A nanobody against a Paenibacillus phage tail terminator family protein

The target was a phage tail terminator family protein from Paenibacillus, or possibly one domain of it: MPQVNFNDVRYAVHAALDAAFPDIEIMGEEIKQGLTPPCFFVRFLESEHMRLIGRRYMRYHPMVIRYYAVDQTNESMYRMAEDLTRILEWISISGALAKGTGIRFEIVDGVLHFFVEYNFHVIKTKEPETKMNHIKQEGRLK

The starting binder was this nanobody: QVQLQESGGGLVQAGGSLRLSCAASGSLSDRAVVGWYRQAPGKQREFVAISNGLGAQYAGSVKGRFTISRDNAKNTVYLQMNSLEPEDTAVYYCNVIQDDVQYWGQGTQVTVSA

The predicted pose of the binder on its target:
């Protein structure tokens, strides 16, 4: 089975956002020139990528979705935070249900920062030419 | 506690259509996440569609042909399947996630003949 990588997670989040908000552009890279609200940015946060749990490794995929609202009001940003919670709590990543955890948000300088992470167990392999591996359902929902 | 029962499966020729229904015995929250999965013989269960009420996601192999929907008044989830192909042959399972608990139906067989 193909291993879930960072881009698989990113694409799944993009797909979930596009499905709910087809008219809001998602920008994956910081661009020096003019933002045109409304728009999203989606980025991974720095965190631990692997942690040994018995014979299994946990990959952590913490993310931030930044939302630039047209009107920059708290009301519209709180509404978006509620919608993002609903949209991102459960998504399909490479055909498997994934629960968003660690959900929280903050508003900084008129920009909504929405935090979520999708974490997976990875089975360690012994081969020197090892493909990273398989995602198992065990422990996905804690 | 929610119990789910699928119906509407059967035999259909390639290019045909079917509509699957999934009746829930308890009230579905409007915030419940609903979905469809399928399992062909000898294969793992695979994702077909999921809806959170604000948007729906589809497996690439069915996007544009299948549509998930729900009727809250009837407490029922649907999967409209158009332009069916032999590769769509599988047992189709309804899935509901409510209050972080997953509920599954028993499945309905869909067979698409060439």
């Amino acid at each position: 089975m193909p291993q879930v990588n960072f881009n698989d997670v990113r694409y799944a989040v993009h797909a979930a956002l596009d499905a709910a908000f087809p008219d809001i552009e998602i920008m994956g890279e910081e661009i020096k020139q003019g933002l045109t609200p409304p728009c999203f940015f989606v980025r991974f946060l720095e965190s631990e990528h692997m942690r040994l749990i018995g014979r299994r490794y946990m990959r952590y995929h913490p993310m931030v979705i930044r939302y630039y609202a047209v009107d920059q009001t708290n009301e519209s940003m709180y509404r978006m935070a509620e919608d993002l919670t609903r949209i991102l709590e459960w998504i399909s990543i490479s055909g498997a249900l994934a629960k968003g955890t660690g959900i929280r948000f903050e508003i900084v300088d008129g920009v909504l920062h929405f935090f979520v992470e999708y974490n997976f167990h990875v089975i360690k392999t012994k081969e020197p030419e090892t493909k990273m591996n398989h995602i198992k359902q065990e422990g996905r929902l804690k | 506690q929610v119990q789910l029962q699928e119906s509407g499966g059967g035999l259909v020729q390639a290019g045909g259509s079917l509509r699957l229904s999934c009746a829930a015995s308890g009230s579905l929250s409007d915030r419940a996440v609903v979905g469809w999965y399928r399992q062909a013989p000898g294969k793992q269960r695979e994702f077909v569609a999921i809806s959170n009420g604000l948007g729906a996601q589809y497996a690439g192999s069915v996007k544009g042909r299948f549509t998930i929907s729900r009727d809250n008044a009837k407490n029922t989830v649907y999967l409209q399947m158009n332009s069916l192909e032999p590769e769509d042959t599988a047992v189709y399972y309804c899935n509901v996630i409510q209050d972080d608990v997953q509920y599954w139906g028993q499945g309905t067989q869909v067979t698409v003949s060439a």

The site combined two helical stretches of the target, A12 to A20 and D83 to E89, with the strands and loop from W90 to K99. Numbering is sequential along each chain and follows no antibody scheme. Every structure and change in binding here was computed, and none was measured.

At the start, the binder's CDR2 lay against the helices, its framework residues F47 and Y37 met target S92, G95 and L97, and its V33 and I97 covered target W90. Binder D100 paired with target K99.

Step 1 made two binder edits, G to Y at position 55 and I to T at position 97, and scored far below the start, which remained the current lead. In CDR2, G55 had grazed target A19 and A20, while I97 in CDR3 had rested on target W90 and L97. The variant could not be placed reliably, so crowding and lost hydrophobic contact were only possibilities.

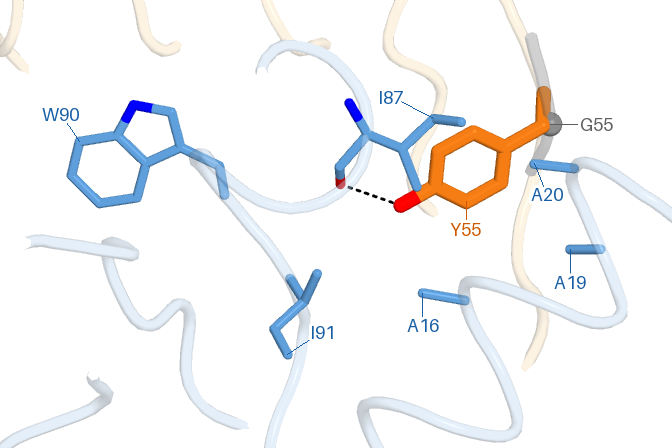
G to Y at position 55 near target A16, A19 and A20, with old side chains gray, new ones orange and target residues blue. Here and below, any dashes link polar atoms that lie close in one sampled model; the discussion ignores those that don't recur across predictions.

Step 2, D to S at position 100, was predicted to bind worse. This CDR3 aspartate had formed a salt bridge with target K99, despite the nearby negative charge of target E89. Serine only brushed E89, suggesting that the bridge was worth more than relief from repulsion.

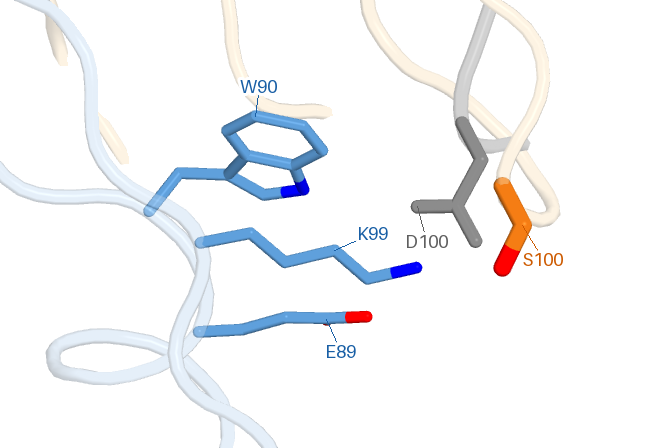
D to S at position 100, with target E89, W90 and K99.

Step 3 combined D to N at position 30 with D to N at position 100, and scored below the current lead. In CDR1, N30 kept the backbone hydrogen bond to target R86. N100, similar to aspartate in shape but neutral, lost the bridge to target K99, probably the costlier change.

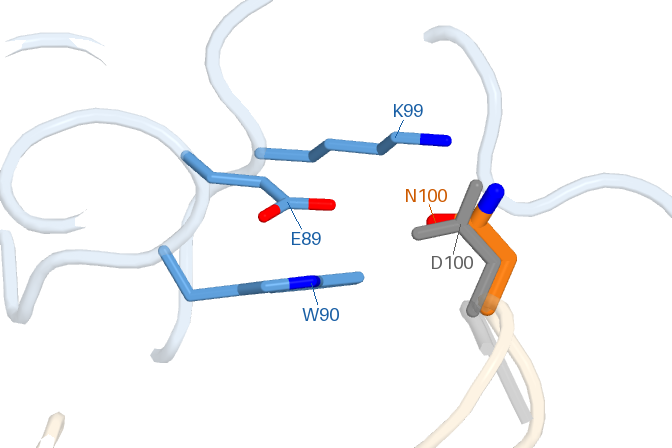
D to N at position 100, beside target E89, W90 and K99.

In step 4, I to V at position 97 and D to E at position 100 made predicted binding far worse. Glutamate preserved the bridge to target K99, while the shorter valine kept target W90 but lost target L97. Uncovering that leucine may have hurt, although neither edit was tested alone.

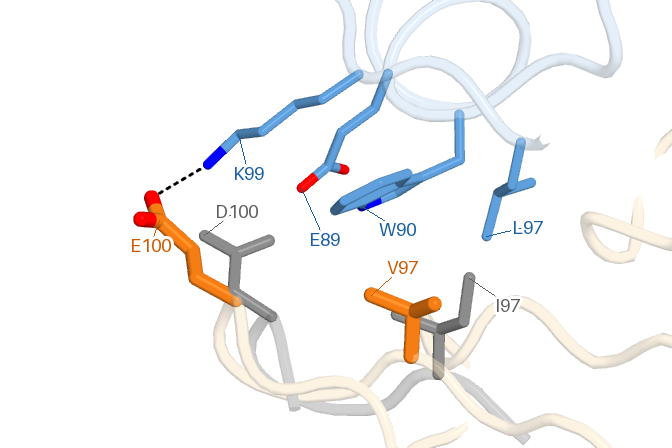
I to V at position 97 and D to E at position 100, with target W90, L97 and K99.

Step 5 brought R to Q at position 31 and G to N at position 53, and scored far below the current lead. Glutamine removed a CDR1 positive charge near target R86, ordinarily a relief. In CDR2, G53 had skimmed that arginine, whereas N53 made no lasting contact. These contacts did not explain the drop.

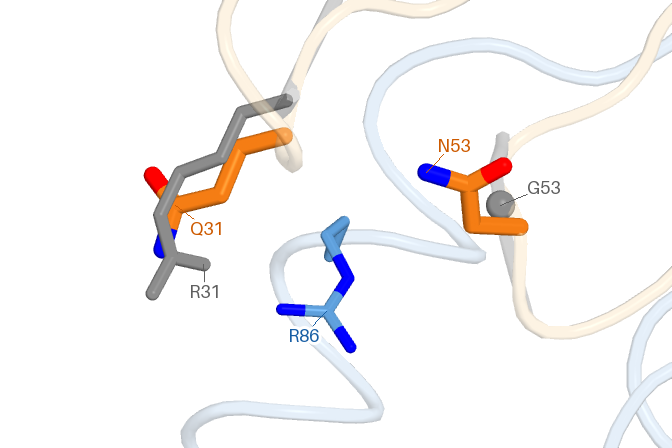
R to Q at position 31 and G to N at position 53, with target R86.

With N to M at position 52 and I to V at position 97, step 6 was predicted to bind far worse. In CDR2, N52 had hydrogen-bonded through its backbone to target R86 and leaned on target I87, while binder I97 had covered target W90 and L97. No dependable model of the new complex emerged, and the two effects could not be separated.

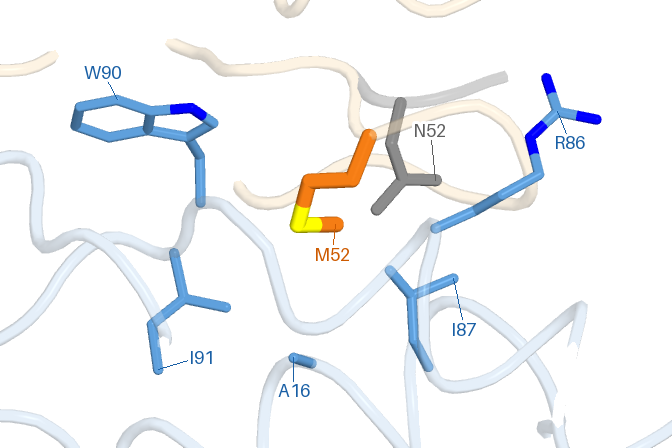
N to M at position 52, near target R86, I87 and W90.

Step 7 paired I to V at position 50 with N to F at position 95, and scored above the current lead. Both original residues, in CDR2 and CDR3 respectively, had hardly reached target L97. Both replacements settled against it, as binder I97 gave up that contact. Binder Q57 also gained contact with target I91 and a hydrogen bond to the backbone of target S92. A better nonpolar enclosure for the leucine plausibly helped, though the credit belonged to the pair. Both edits were carried forward.

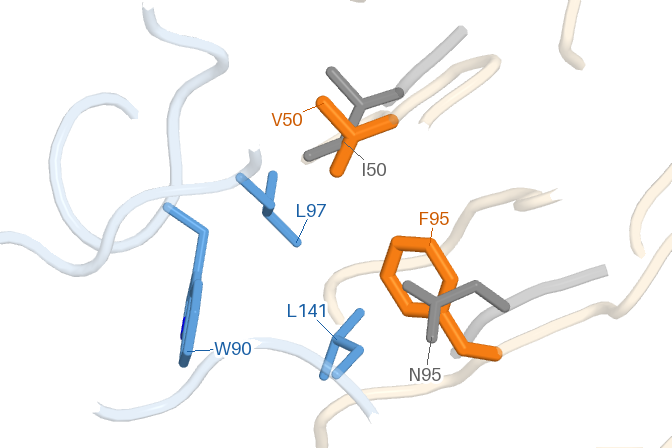
I to V at position 50 and N to F at position 95, with target W90, L97 and L141.

Step 8, Q to M at position 57, was predicted to bind better and became the current lead. This CDR2 residue still lay against target A16, I91 and S92, but lost its hydrogen bond to the S92 backbone. A flexible, nonpolar side chain apparently suited this largely hydrophobic patch enough to outweigh that loss.

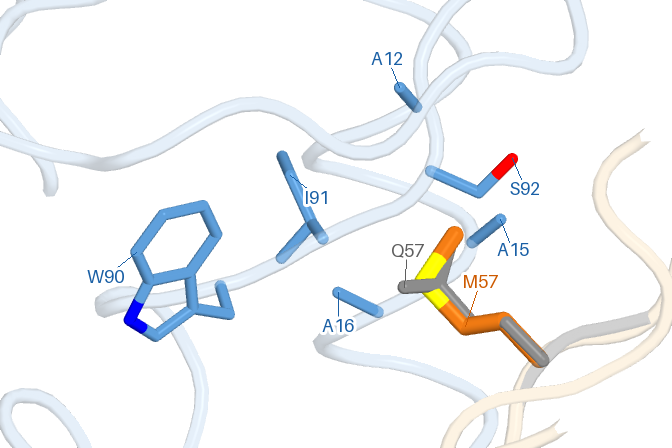
Q to M at position 57, with target A16, I91 and S92.

For step 9, N to R at position 52, the design scored far below the current lead. Arginine still touched target I87 and hydrogen-bonded to its backbone, but lost the asparagine's contacts with target R86. Binder L54 also came off R86. A long, positive side chain probably fitted poorly beside another arginine.

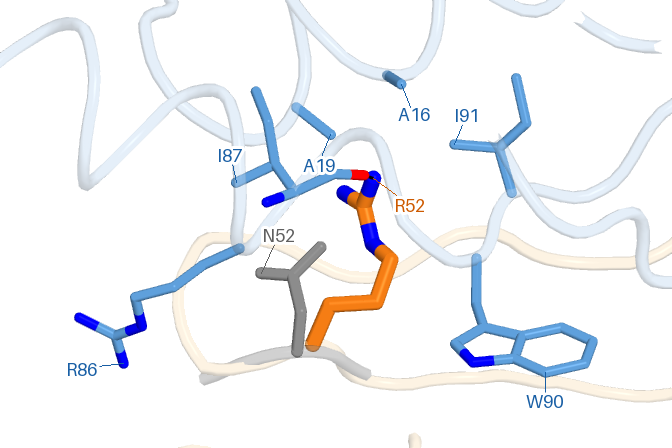
N to R at position 52, near target R86, I87 and W90.

Step 10 tried D to N at position 30 alone, and scored about level with the current lead. The hydrogen bond to target R86 survived, as expected for one made by the binder's backbone, and binder M57 additionally reached target A15. The edit was not kept, but it pointed to position 100 as the cost in step 3.

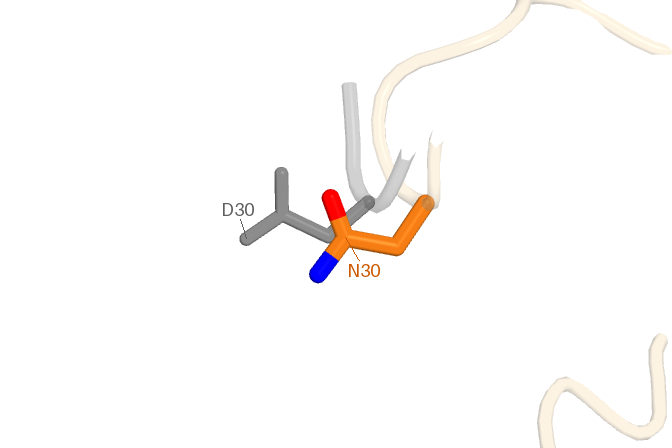
D to N at position 30, with no target residue close enough to draw.

In step 11, L to F at position 54 was predicted to bind worse. The ring retained this CDR2 leucine's contacts with target D83, R86 and I87, and added target A20. Binder R31 also came against R86, but binder D30 and N52 lost their backbone hydrogen bonds to it. The extra bulk seemed to disturb its neighbors.

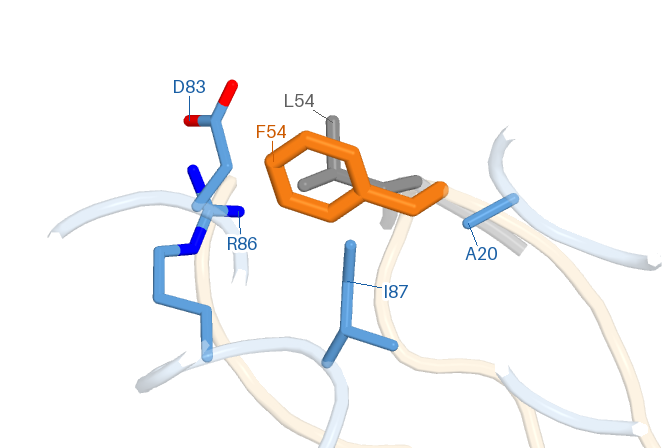
L to F at position 54, among target A20, D83, R86 and I87.

Step 12, A to M at position 56, scored below the current lead. Either CDR2 side chain only grazed target A19, and binder F47 gained contact with target L97. Nothing in those contacts accounted for the decline.

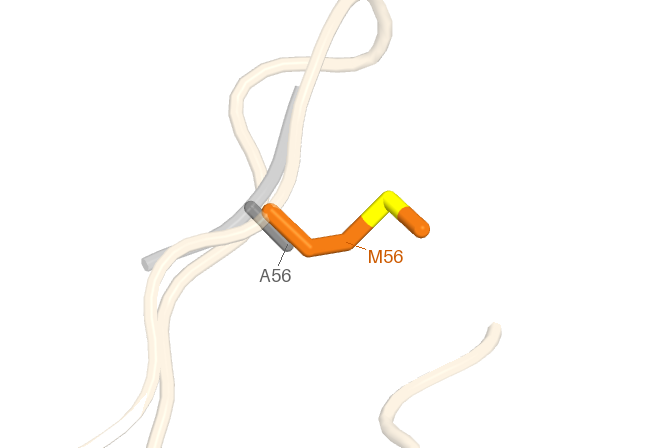
A to M at position 56, with no target residue near enough to show.

Step 13, V to I at position 33, left predicted binding essentially unchanged and was not kept. Both side chains sat against target W90 from CDR1, so the extra carbon appeared to be tolerated without adding anything useful.

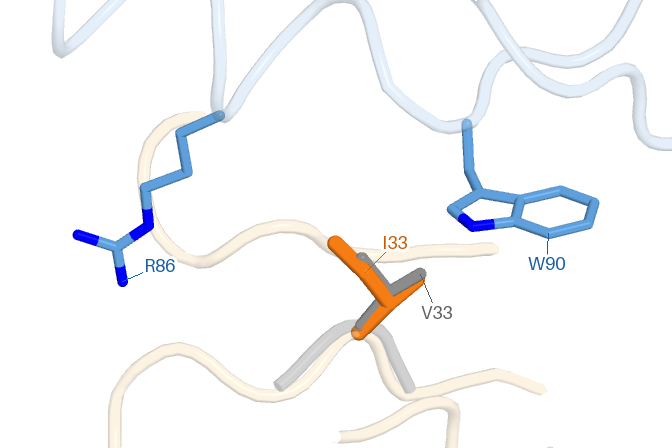
V to I at position 33, with target R86 and W90.

With M to Y at position 57, step 14 scored far below the current lead. Tyrosine kept target A16 and I91, reached target A19, and traded packing against target S92 for a hydrogen bond to its backbone. However, binder V50 came off target L97, and binder N52 no longer pressed against target R86. The rigid ring may have shifted CDR2.

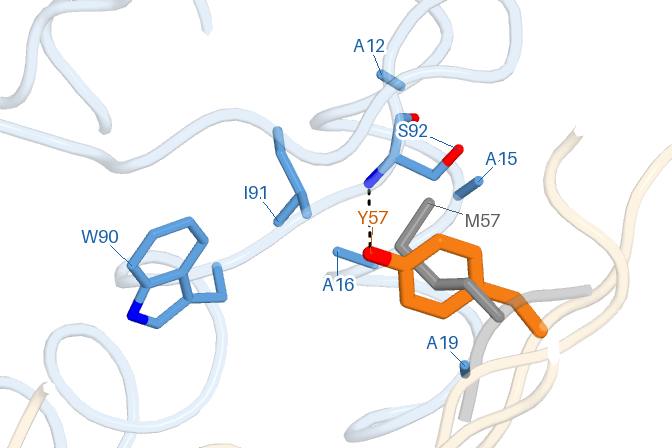
M to Y at position 57, with target A16, A19, I91 and S92.

Step 15 joined L to F at position 54 with G to N at position 55, and was predicted to bind far worse. Binder L54 had rested on target D83, R86 and I87, with binder G55 just reaching target A19 and A20. The new arrangement was too uncertain to interpret. Since phenylalanine alone had cost less, replacing the glycine probably added to the damage.

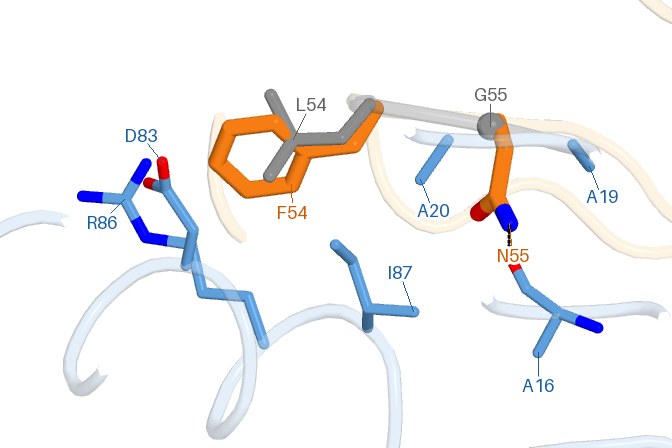
L to F at position 54 and G to N at position 55, near target A19, A20, D83, R86 and I87.

The best design came from step 8 and was predicted to bind better than the start, with a confidently modelled interface. It carried I to V at position 50, Q to M at position 57 and N to F at position 95: QVQLQESGGGLVQAGGSLRLSCAASGSLSDRAVVGWYRQAPGKQREFVAVSNGLGAMYAGSVKGRFTISRDNAKNTVYLQMNSLEPEDTAVYYCFVIQDDVQYWGQGTQVTVSA

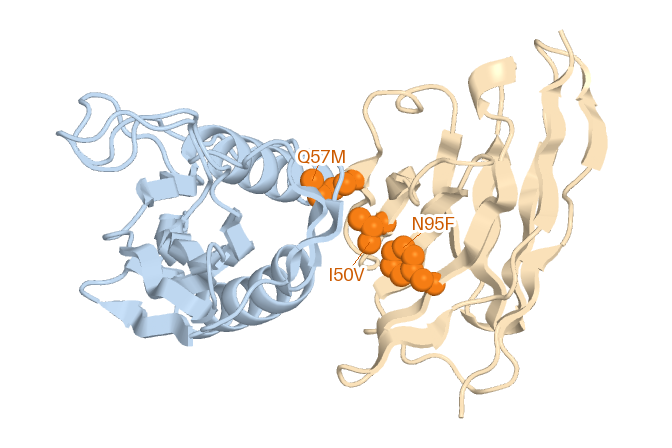
The final complex, with the target pale blue, the binder pale orange and the changed side chains as orange spheres.

So what did this target want? The predictions favored hydrophobic cover for its strands: binder V50 and F95 together on target L97, binder I97 and either V33 or I33 on target W90, and a flexible binder M57 against target A16, I91 and S92. Around target R86 and I87, they favored the binder's compact N52 and aliphatic L54, with backbone hydrogen bonds from positions 30 and 52. Opposite target K99, they favored the negative charge of binder D100.

They went against neutralizing binder position 100, arginine at 52, methionine at 56 and the aromatic rings tried at 54 and 57. Replacing binder G53 or G55, or shortening I97, also looked risky, though those edits were only tried in pairs.